The target is a GrxB family glutaredoxin from Pseudomonas.

Target sequence: MKLYYYEHCPFSTKARMALGLKQLDATLQVLLYDDAATPERLVGKKTVPILVKDDGTAMTESLAIVHYLDHLDDRPMIEQAHSQAVTAWIESALPSFQQLGYPRWAQIGLKEMGSREAHALFVEKKSQIIGDFNAALSNSQQAIEDINHRLTLLVEMYGLDPVRPQLLLDDFNLFPILRGLSVTAGLEWPDSVRRYVDELSARVQVETFFSRAC

Starting minibinder sequence: SIFSDEDIAALKALAKEYKENEDNIAAQQAIFGLGVLRLKENNPGATPEELVDKVKEVFEALGADLDILQPLIDFILSLKTDGFKEDLLNYLF

Folding the sequences together gives this model.
């Protein structure tokens, strides 16, 4: 099997989490951000993640990929339990997540931005969402304070258990957001949240950005 | 219209929030995009055009200026009914 993805993408991260959790063999290939041809040939649109199965067929939709991978070996490890509270938390964090994430992911040497053209396209497209990247970096303090507050709410709302024998769909929705935020220096991570991210990262074999935080 | 009174009331609340965030492009994008997403979830058969037209109608009736959202609106209008939710969420995140 082969997974096409971006290192920064939270939806690609869900597919990577399933591969790591299940200890499945797959080739992991990062696409350059300006490569529309490969996704269009495989699935008819520019999107990630894309899973190419062993029979050569391609599929999209991150949670569909997660479900497929979880059931390959008749040993499902992911419960369908999810909560509106986790979904609402993620949605409430979205503007600050974008403002902190996009400018920082663009400057830490991620593989999808490994050419000047791919990097320039990422900056162009994401500036349409958050405005000028340099302004977003300069004005990070309000978004950092917003996320710090939301992280404290998360502690009280969600039982963070990275070692539960079966993970929840909530873990697959939440971890990619927390992982993405790890790129931001100066966040105040509650001990339980930081431990959850670090331990789940090891279990699902998806690196965080803490070592490259800026 | 195919959209319920509850849907319209929710959109009116979002339009007020949108206007309160005139200095925060990311918040305005999120409010409009999640409004479209929520409307799609409640109306699975609605087309991208129907969703955008309704959200714009409600927001503009309450005095929202949507010029800054043109790239988001163009993106939503380019989506197919299949895979709409994840494609929009992927754009937003």
């Amino acid at each position: 099997m082969k997974l096409y993805y971006y290192e920064h993408c939270p939806f690609s991260t869900k597919a990577r989490m399933a591969l790591g959790l299940k200890q499945l063999d797959a080739t992991l290939q990062v696409l350059l951000y300006d490569d529309a041809a490969t996704p269009e040939r495989l699935v008819g649109k520019k999107t990630v993640p894309i899973l190419v199965k062993d029979d050569g067929t391609a599929m999209t939709e991150s949670l569909a990929i997660v479900h497929y991978l979880d059931h390959l070996d008749d040993r499902p490890m992911i419960e369908q339990a999810h909560s509106q509270a986790v979904t609402a938390w993620i949605e409430s964090a979205l503007p600050s997540f974008q403002q902190l994430g996009y400018p920082r992911w663009a400057q830490i040497g991620l593989k999808e931005m490994g050419s000047r053209e791919a990097h320039a396209l990422f900056v162009e497209k994401k500036s349409q969402i958050i405005g000028d990247f340099n302004a977003a970096l300069s004005n990070s303090q309000q978004a950092i304070e917003d996320i710090n507050h939301r992280l404290t709410l998360l502690v009280e709302m969600y039982g963070l258990d990275p070692v539960r024998p079966q993970l929840l769909l909530d873990d697959f929705n939440l971890f990619p957001i927390l992982r993405g935020l790890s790129v931001t220096a100066g966040l105040e991570w509650p001990d339980s949240v930081r431990r959850y991210v670090d331990e789940l990262s090891a279990r699902v074999q998806v690196e965080t950005f803490f070592s490259r935080a800026c | 219209s195919i959209f319920s009174d509850e849907d319209i009331a929710a959109l009116k609340a979002l339009a007020k929030e949108y206007k309160e965030n005139e200095d925060n492009i990311a918040a305005q994008q999120a409010i409009f995009g999640l409004g479209v997403l929520r409307l799609k979830e409640n109306n699975p058969g609605a087309t991208p055009e129907e969703l955008v037209d309704k959200v714009k109608e409600v927001f503009e009736a309450l005095g929202a200026d949507l010029d800054i959202l043109q790239p988001l609106i163009d993106f939503i209008l380019s989506l197919k009914t299949d895979g709409f939710k994840e494609d929009l969420l992927n754009y937003l995140f």

All structures here are computed, and every verdict on binding is a prediction from a modelled interface, not a measurement.

## Step 1: Position 25

What does Ile25Met do in the binder's helix 2?

Prediction: The swap is predicted to improve binding and becomes the current lead. Isoleucine only grazes the target's Ile129 and Gly131, whereas methionine rests against Gln128 and Ile129. Its longer, flexible side chain probably reaches this surface more easily.

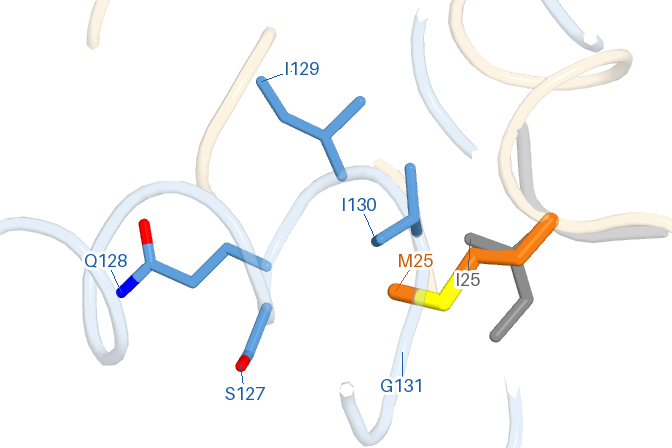
Ile25Met beside target residues 127 to 131, with the old side chain gray, the new one orange and the target's residues blue. These views use one predicted model apiece and draw its polar contacts as dashes; the text counts only contacts that most of the models share.

## Step 2: Position 80

How does Lys80Asn fare in a binder loop?

Prediction: Predicted affinity falls. Lysine brushes the target's Gly44, while asparagine makes no lasting contact, and binder Ala26 loses touch with target Ile130. These small changes do not clearly explain the drop.

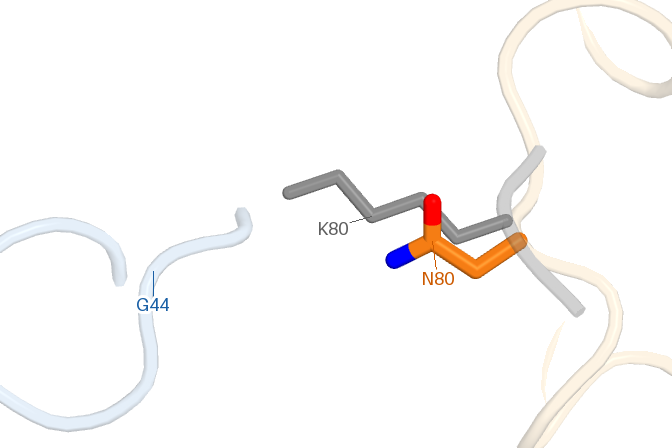
Lys80Asn near the target's Gly44.

## Step 3: Position 26

What follows from Ala26Met in helix 2?

Prediction: It is predicted to impair binding severely. Methionine meets the same target residues as alanine: Pro95, Gln99 and Ile130. However, binder Asn24 loses its hydrogen bond to target Gln99, and binder Met25 leaves Gln128 and Ile129. The extra bulk probably displaces these neighbours.

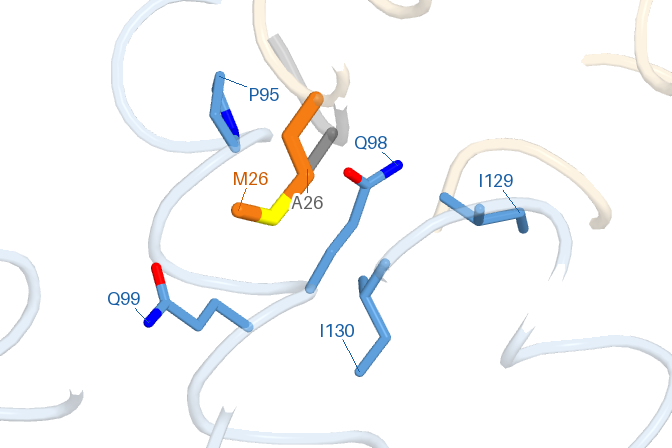
Ala26Met with the target's Pro95, Gln99 and Ile130.

## Step 4: Position 92

How does Leu92Phe affect helix 5?

Prediction: Predicted affinity drops. Phenylalanine keeps leucine's backbone hydrogen bond to target Gln98, adds one to Tyr102 and touches Leu94. Helix 2 both gains and loses contacts, with binder Ala26 leaving target Gln99 and binder Ala30 leaving Pro95. The ring may disturb how that helix sits.

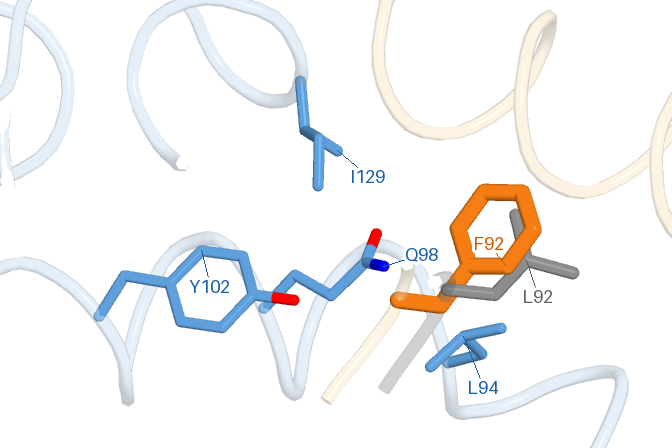
Leu92Phe with the target's Leu94, Gln98 and Tyr102.

## Step 5: Position 29

What happens with Gln29Asn in helix 2?

Prediction: Predicted affinity rises, and this becomes the current lead. The shorter amide still lies against target Ile129, but its hydrogen bond moves from the backbone of Gln128 to that of Ile129. Binder Ala26 gains a backbone-to-backbone bond with Ile129, and binder Met25 reaches Ile130, suggesting a closer fit along this stretch.

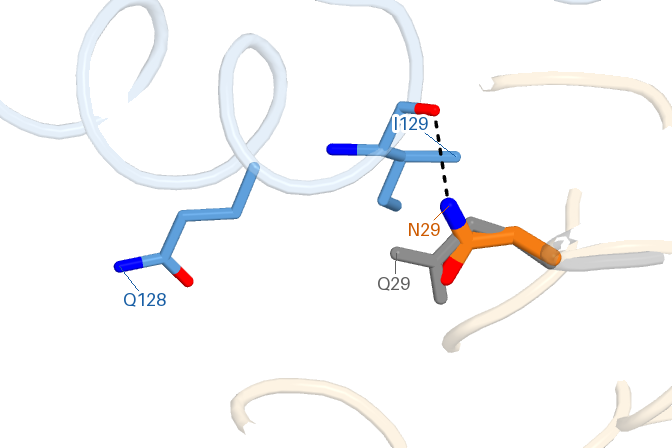
Gln29Asn beside the target's Gln128 and Ile129.

## Step 6: Position 92

What does Leu92Asn do in helix 5?

Prediction: Predicted affinity falls sharply. Asparagine keeps the backbone bond to target Gln98, adds side-chain contact there and bonds to Tyr102 through its backbone. Yet binder Asn24 and Ala26 lose target Gln99, and binder Ala30 loses Leu94. As with phenylalanine, local gains accompany losses around helix 2, so leucine may help position it.

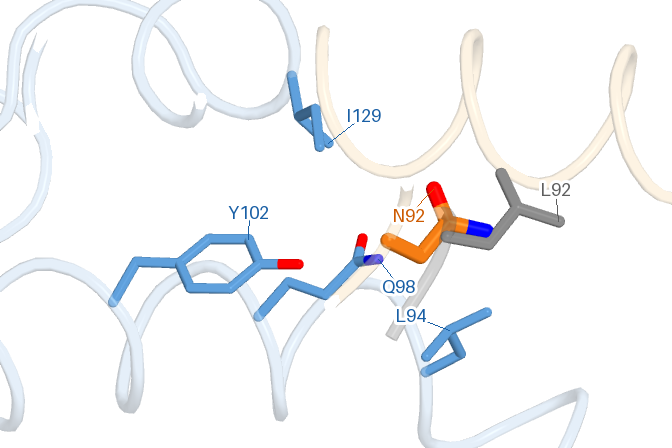
Leu92Asn with the target's Leu94, Gln98 and Tyr102.

## Step 7: Position 34

Does Leu34Ile matter in helix 2?

Prediction: Predicted affinity is essentially unchanged, and the current lead keeps leucine. Both hydrophobic side chains lean on the target's Glu91, a contact that seems indifferent to their branching.

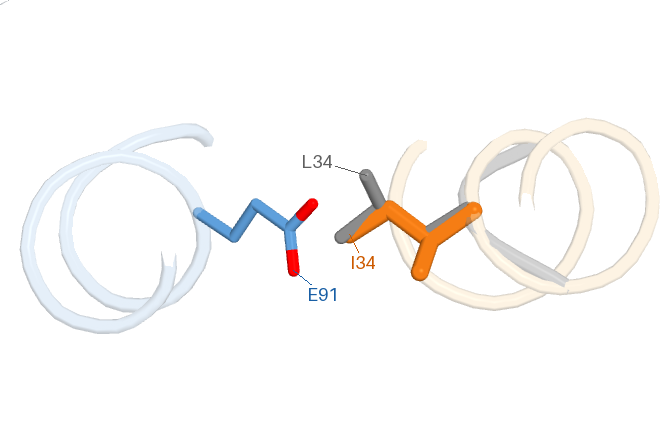
Leu34Ile next to the target's Glu91.

## Step 8: Positions 25, 86, 87 and 92

What comes of Met25Leu + Glu86Lys + Asp87Pro + Leu92Ala?

Prediction: The set is predicted to impair binding greatly. No reliable bound arrangement emerges, so the new contacts are unknown. In the current lead, binder Glu86 hydrogen-bonds to target Ser62 and binder Asp87 forms a salt bridge with target Lys45. Both acids are removed, and proline may distort helix 5, but no single swap can be blamed.

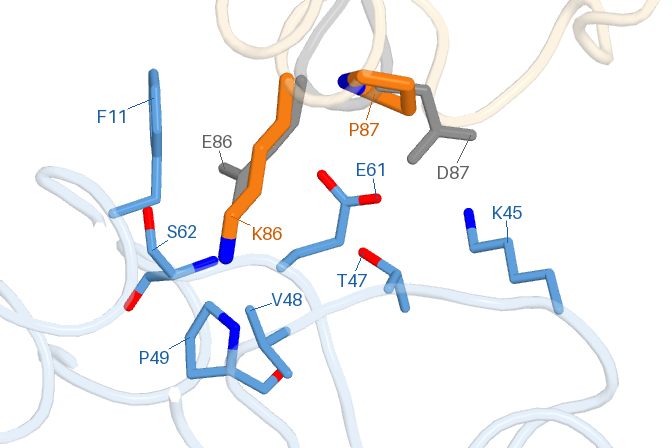
Glu86Lys + Asp87Pro, laid onto the earlier design's pose, near the target's Lys45, Glu61 and Ser62.

## Step 9: Position 25

How does Met25Val fare in helix 2?

Prediction: It is predicted to impair binding. Methionine spans the target's Gln128, Ile129 and Ile130, but valine reaches only Ile130, and binder Ala26 loses its backbone bond to Ile129. Like isoleucine, valine branches near the backbone and probably lacks the reach.

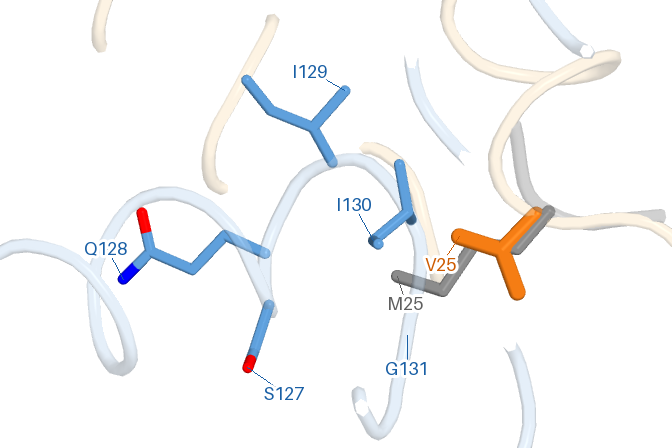
Met25Val beside the target's Gln128, Ile129 and Ile130.

## Step 10: Position 71

What is the effect of Pro71Gln in helix 4?

Prediction: Predicted affinity falls. Either residue touches the target's Gln128, but the backbone bond between binder Ala26 and target Ile129 disappears. Proline's rigid ring may help hold this region in place.

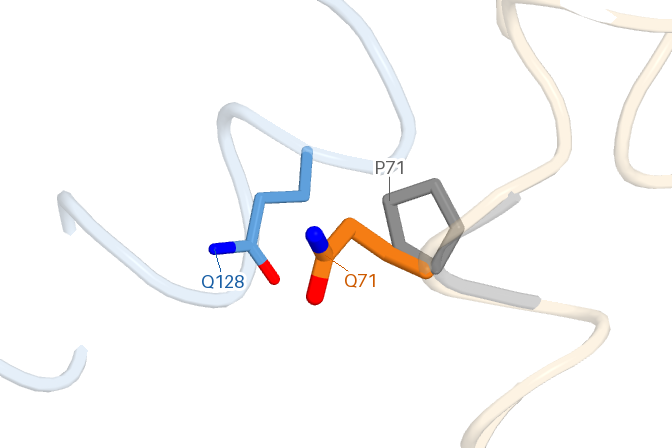
Pro71Gln next to the target's Gln128.

## Step 11: Positions 38, 90, 91 and 93

What results from Arg38Asn + Asn90Trp + Tyr91Gln + Phe93Tyr?

Prediction: Predicted affinity drops steeply. Binder Trp90 adds contact with target Tyr6 and Thr47, and Tyr93 keeps phenylalanine's partners. But Asn38 loses the salt bridge to target Glu91, and binder Gln91 only skims Ile129. Hydrogen bonds from binder Glu86 to target Ser62 and from Asn24 to Gln99 also vanish. Tryptophan may crowd helix 5, though the swaps cannot be separated.

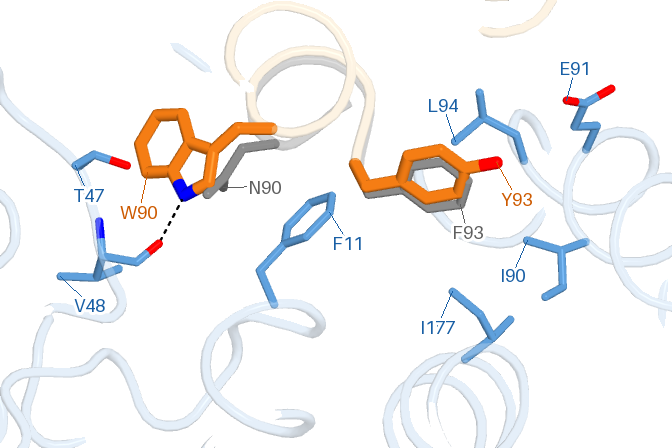
Phe93Tyr + Asn90Trp with the target's Phe11, Thr47, Val48, Ile90 and Leu94.

## Step 12: Positions 25, 30, 89 and 92

How does Met25Pro + Ala30Phe + Leu89Trp + Leu92Phe fare?

Prediction: Together they are predicted to impair binding. Binder Pro25 retains only target Ile130. Binder Phe30 extends to target Glu91, which binder Leu34 no longer touches, while Trp89 stays on target Phe11 and Phe92 adds a backbone bond to Tyr102. The result is consistent with the earlier single swaps at 25 and 92, but individual shares are unknown.

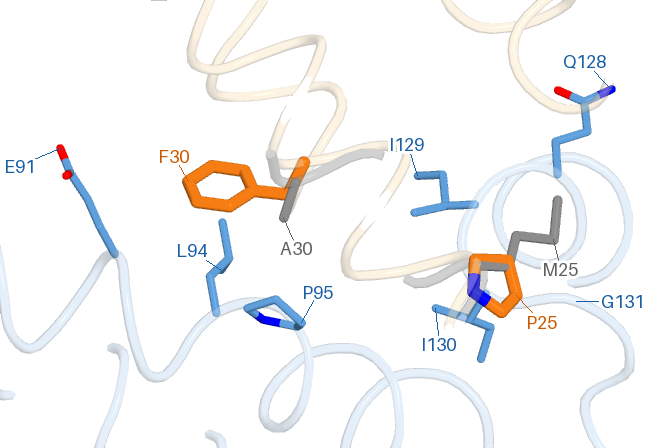
Met25Pro + Ala30Phe with the target's Glu91, Leu94, Pro95 and Ile130.

## Step 13: Positions 14, 30, 55 and 90

What comes of Leu14Lys + Ala30Thr + Val55Ala + Asn90Gln?

Prediction: The set is predicted to improve binding, and all four swaps enter the current lead. Binder positions 14 and 55, in helices 1 and 3, make no stable target contact before or after. Thr30 stays on target Leu94 and Pro95, and Gln90 keeps contact with Phe11 and the hydrogen bond to Val48's backbone. Binder Phe93 trades target Phe97 for Pro10. These contacts do not explain the gain or single out a swap.

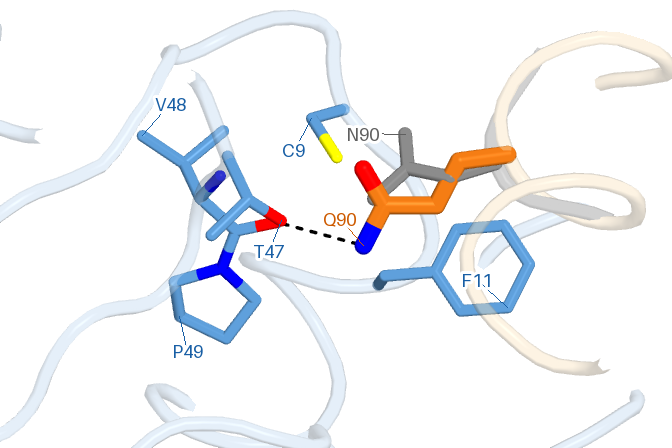
Asn90Gln with the target's Phe11, Thr47 and Val48.

## Step 14: Positions 29, 83, 86 and 87

What happens with Asn29Gln + Gly83Asp + Glu86His + Asp87Asn?

Prediction: Predicted affinity falls a long way. Binder Asp83, in a loop, takes over the salt bridge to target Lys45, which Asn87 hardly touches. His86 stays against target Glu61 but loses Phe11 and the hydrogen bonds to Ser62. Binder Gln29 bonds to Gln128's backbone again, undoing step 5. Easing the like-charge repulsion with Glu61 apparently cannot offset these changes.

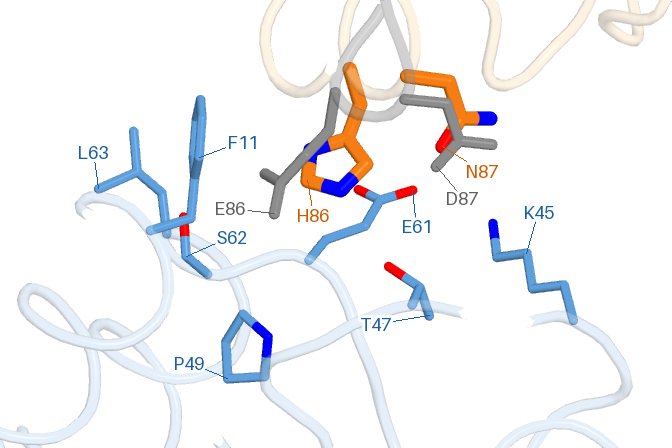
Glu86His + Asp87Asn with the target's Phe11, Lys45, Glu61 and Ser62.

## Step 15: Positions 25, 27, 89 and 90

What results from Met25Val + Ala27Val + Leu89Phe + Gln90Ile?

Prediction: The combination is predicted to impair binding severely. The model settles on no dependable complex, so explanations are tentative. On the binder, Val25 is unfavourable by itself, Val27 adds bulk where alanine meets target Pro95, and Phe89 does so at Phe11. Isoleucine at 90 has no amide to bond with target Val48.

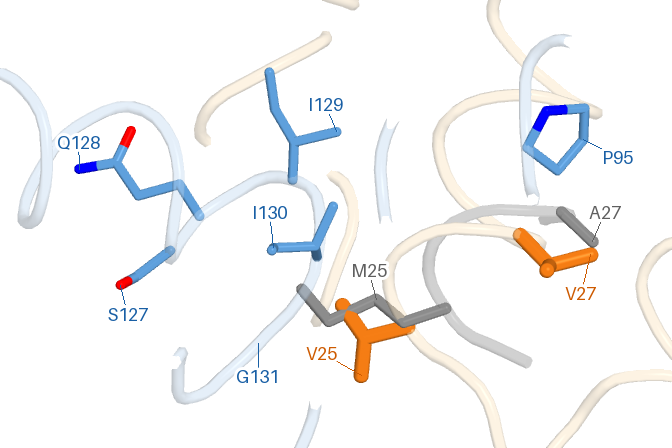
Met25Val + Ala27Val near the target's Pro95 and residues 127 to 131.

## Step 16: Position 38

What does Arg38Gln do in helix 2?

Prediction: Predicted affinity holds about level, and the current lead keeps arginine. Glutamine gives up the salt bridge to target Glu91 without finding another steady partner. That charge pair seems to contribute little, perhaps because water competes for it.

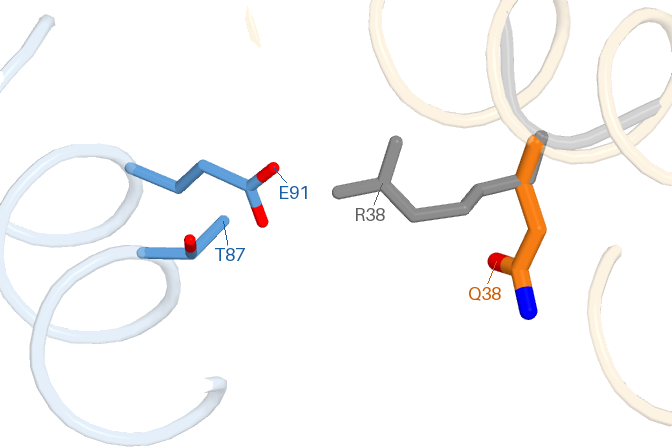
Arg38Gln near the target's Thr87 and Glu91.

## Step 17: Position 91

How does Tyr91Thr affect helix 5?

Prediction: Binding is predicted to stay much the same, so tyrosine remains. Its ring rests on target Ile129, whereas threonine only brushes Tyr102, Lys126 and Ile129. The aromatic contact appears dispensable.

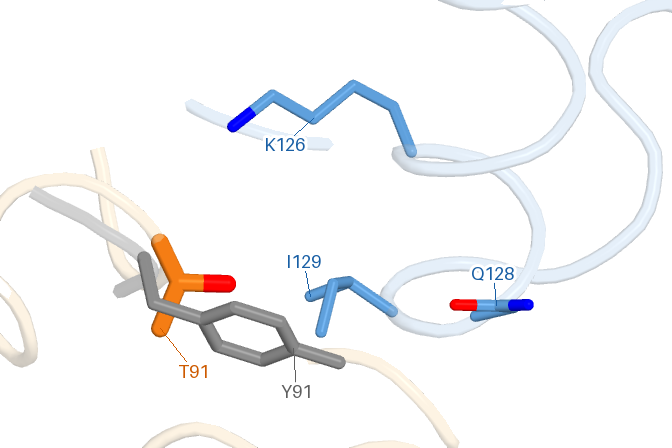
Tyr91Thr with the target's Lys126, Gln128 and Ile129.

## What this target wants

The best design is the lead from step 13, carrying Leu14Lys + Ile25Met + Gln29Asn + Ala30Thr + Val55Ala + Asn90Gln. Its interface is modelled with confidence, and its predicted affinity is far above that of the start.

Final sequence: SIFSDEDIAALKAKAKEYKENEDNMAAQNTIFGLGVLRLKENNPGATPEELVDKAKEVFEALGADLDILQPLIDFILSLKTDGFKEDLLQYLF

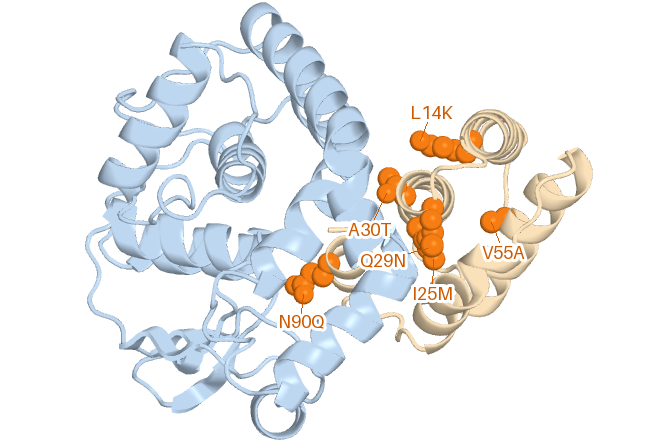
The whole final complex, with the target pale blue, the binder pale orange and side chains that differ from the start as orange spheres.

Binder helices 2 and 5 carry most of the interface. Against the target's Pro95, Gln99 and residues 128 to 130, the predictions favor long, flexible methionine at binder position 25, small alanine at 26 and short, hydrogen-bonding asparagine at 29. Threonine suits 30, though it is never tested alone.

Around the target's Phe11, Lys45, Val48 and Ser62, the favored designs keep binder Glu86 and Asp87, leucine at 89 and an amide at 90, with Phe93 in a hydrophobic patch that includes target Leu94. Evidence for these choices comes only from combined swaps. Single swaps support keeping binder Leu92, Pro71 and Lys80, while positions 34, 38 and 91 tolerate the alternatives tried alone.

The predictions argue against short branched side chains at 25, bulk at 26, a ring or amide at 92, and combinations that remove both helix 5 acids. They also warn against judging a swap by its new contacts alone, since a local gain can come with losses elsewhere on the interface.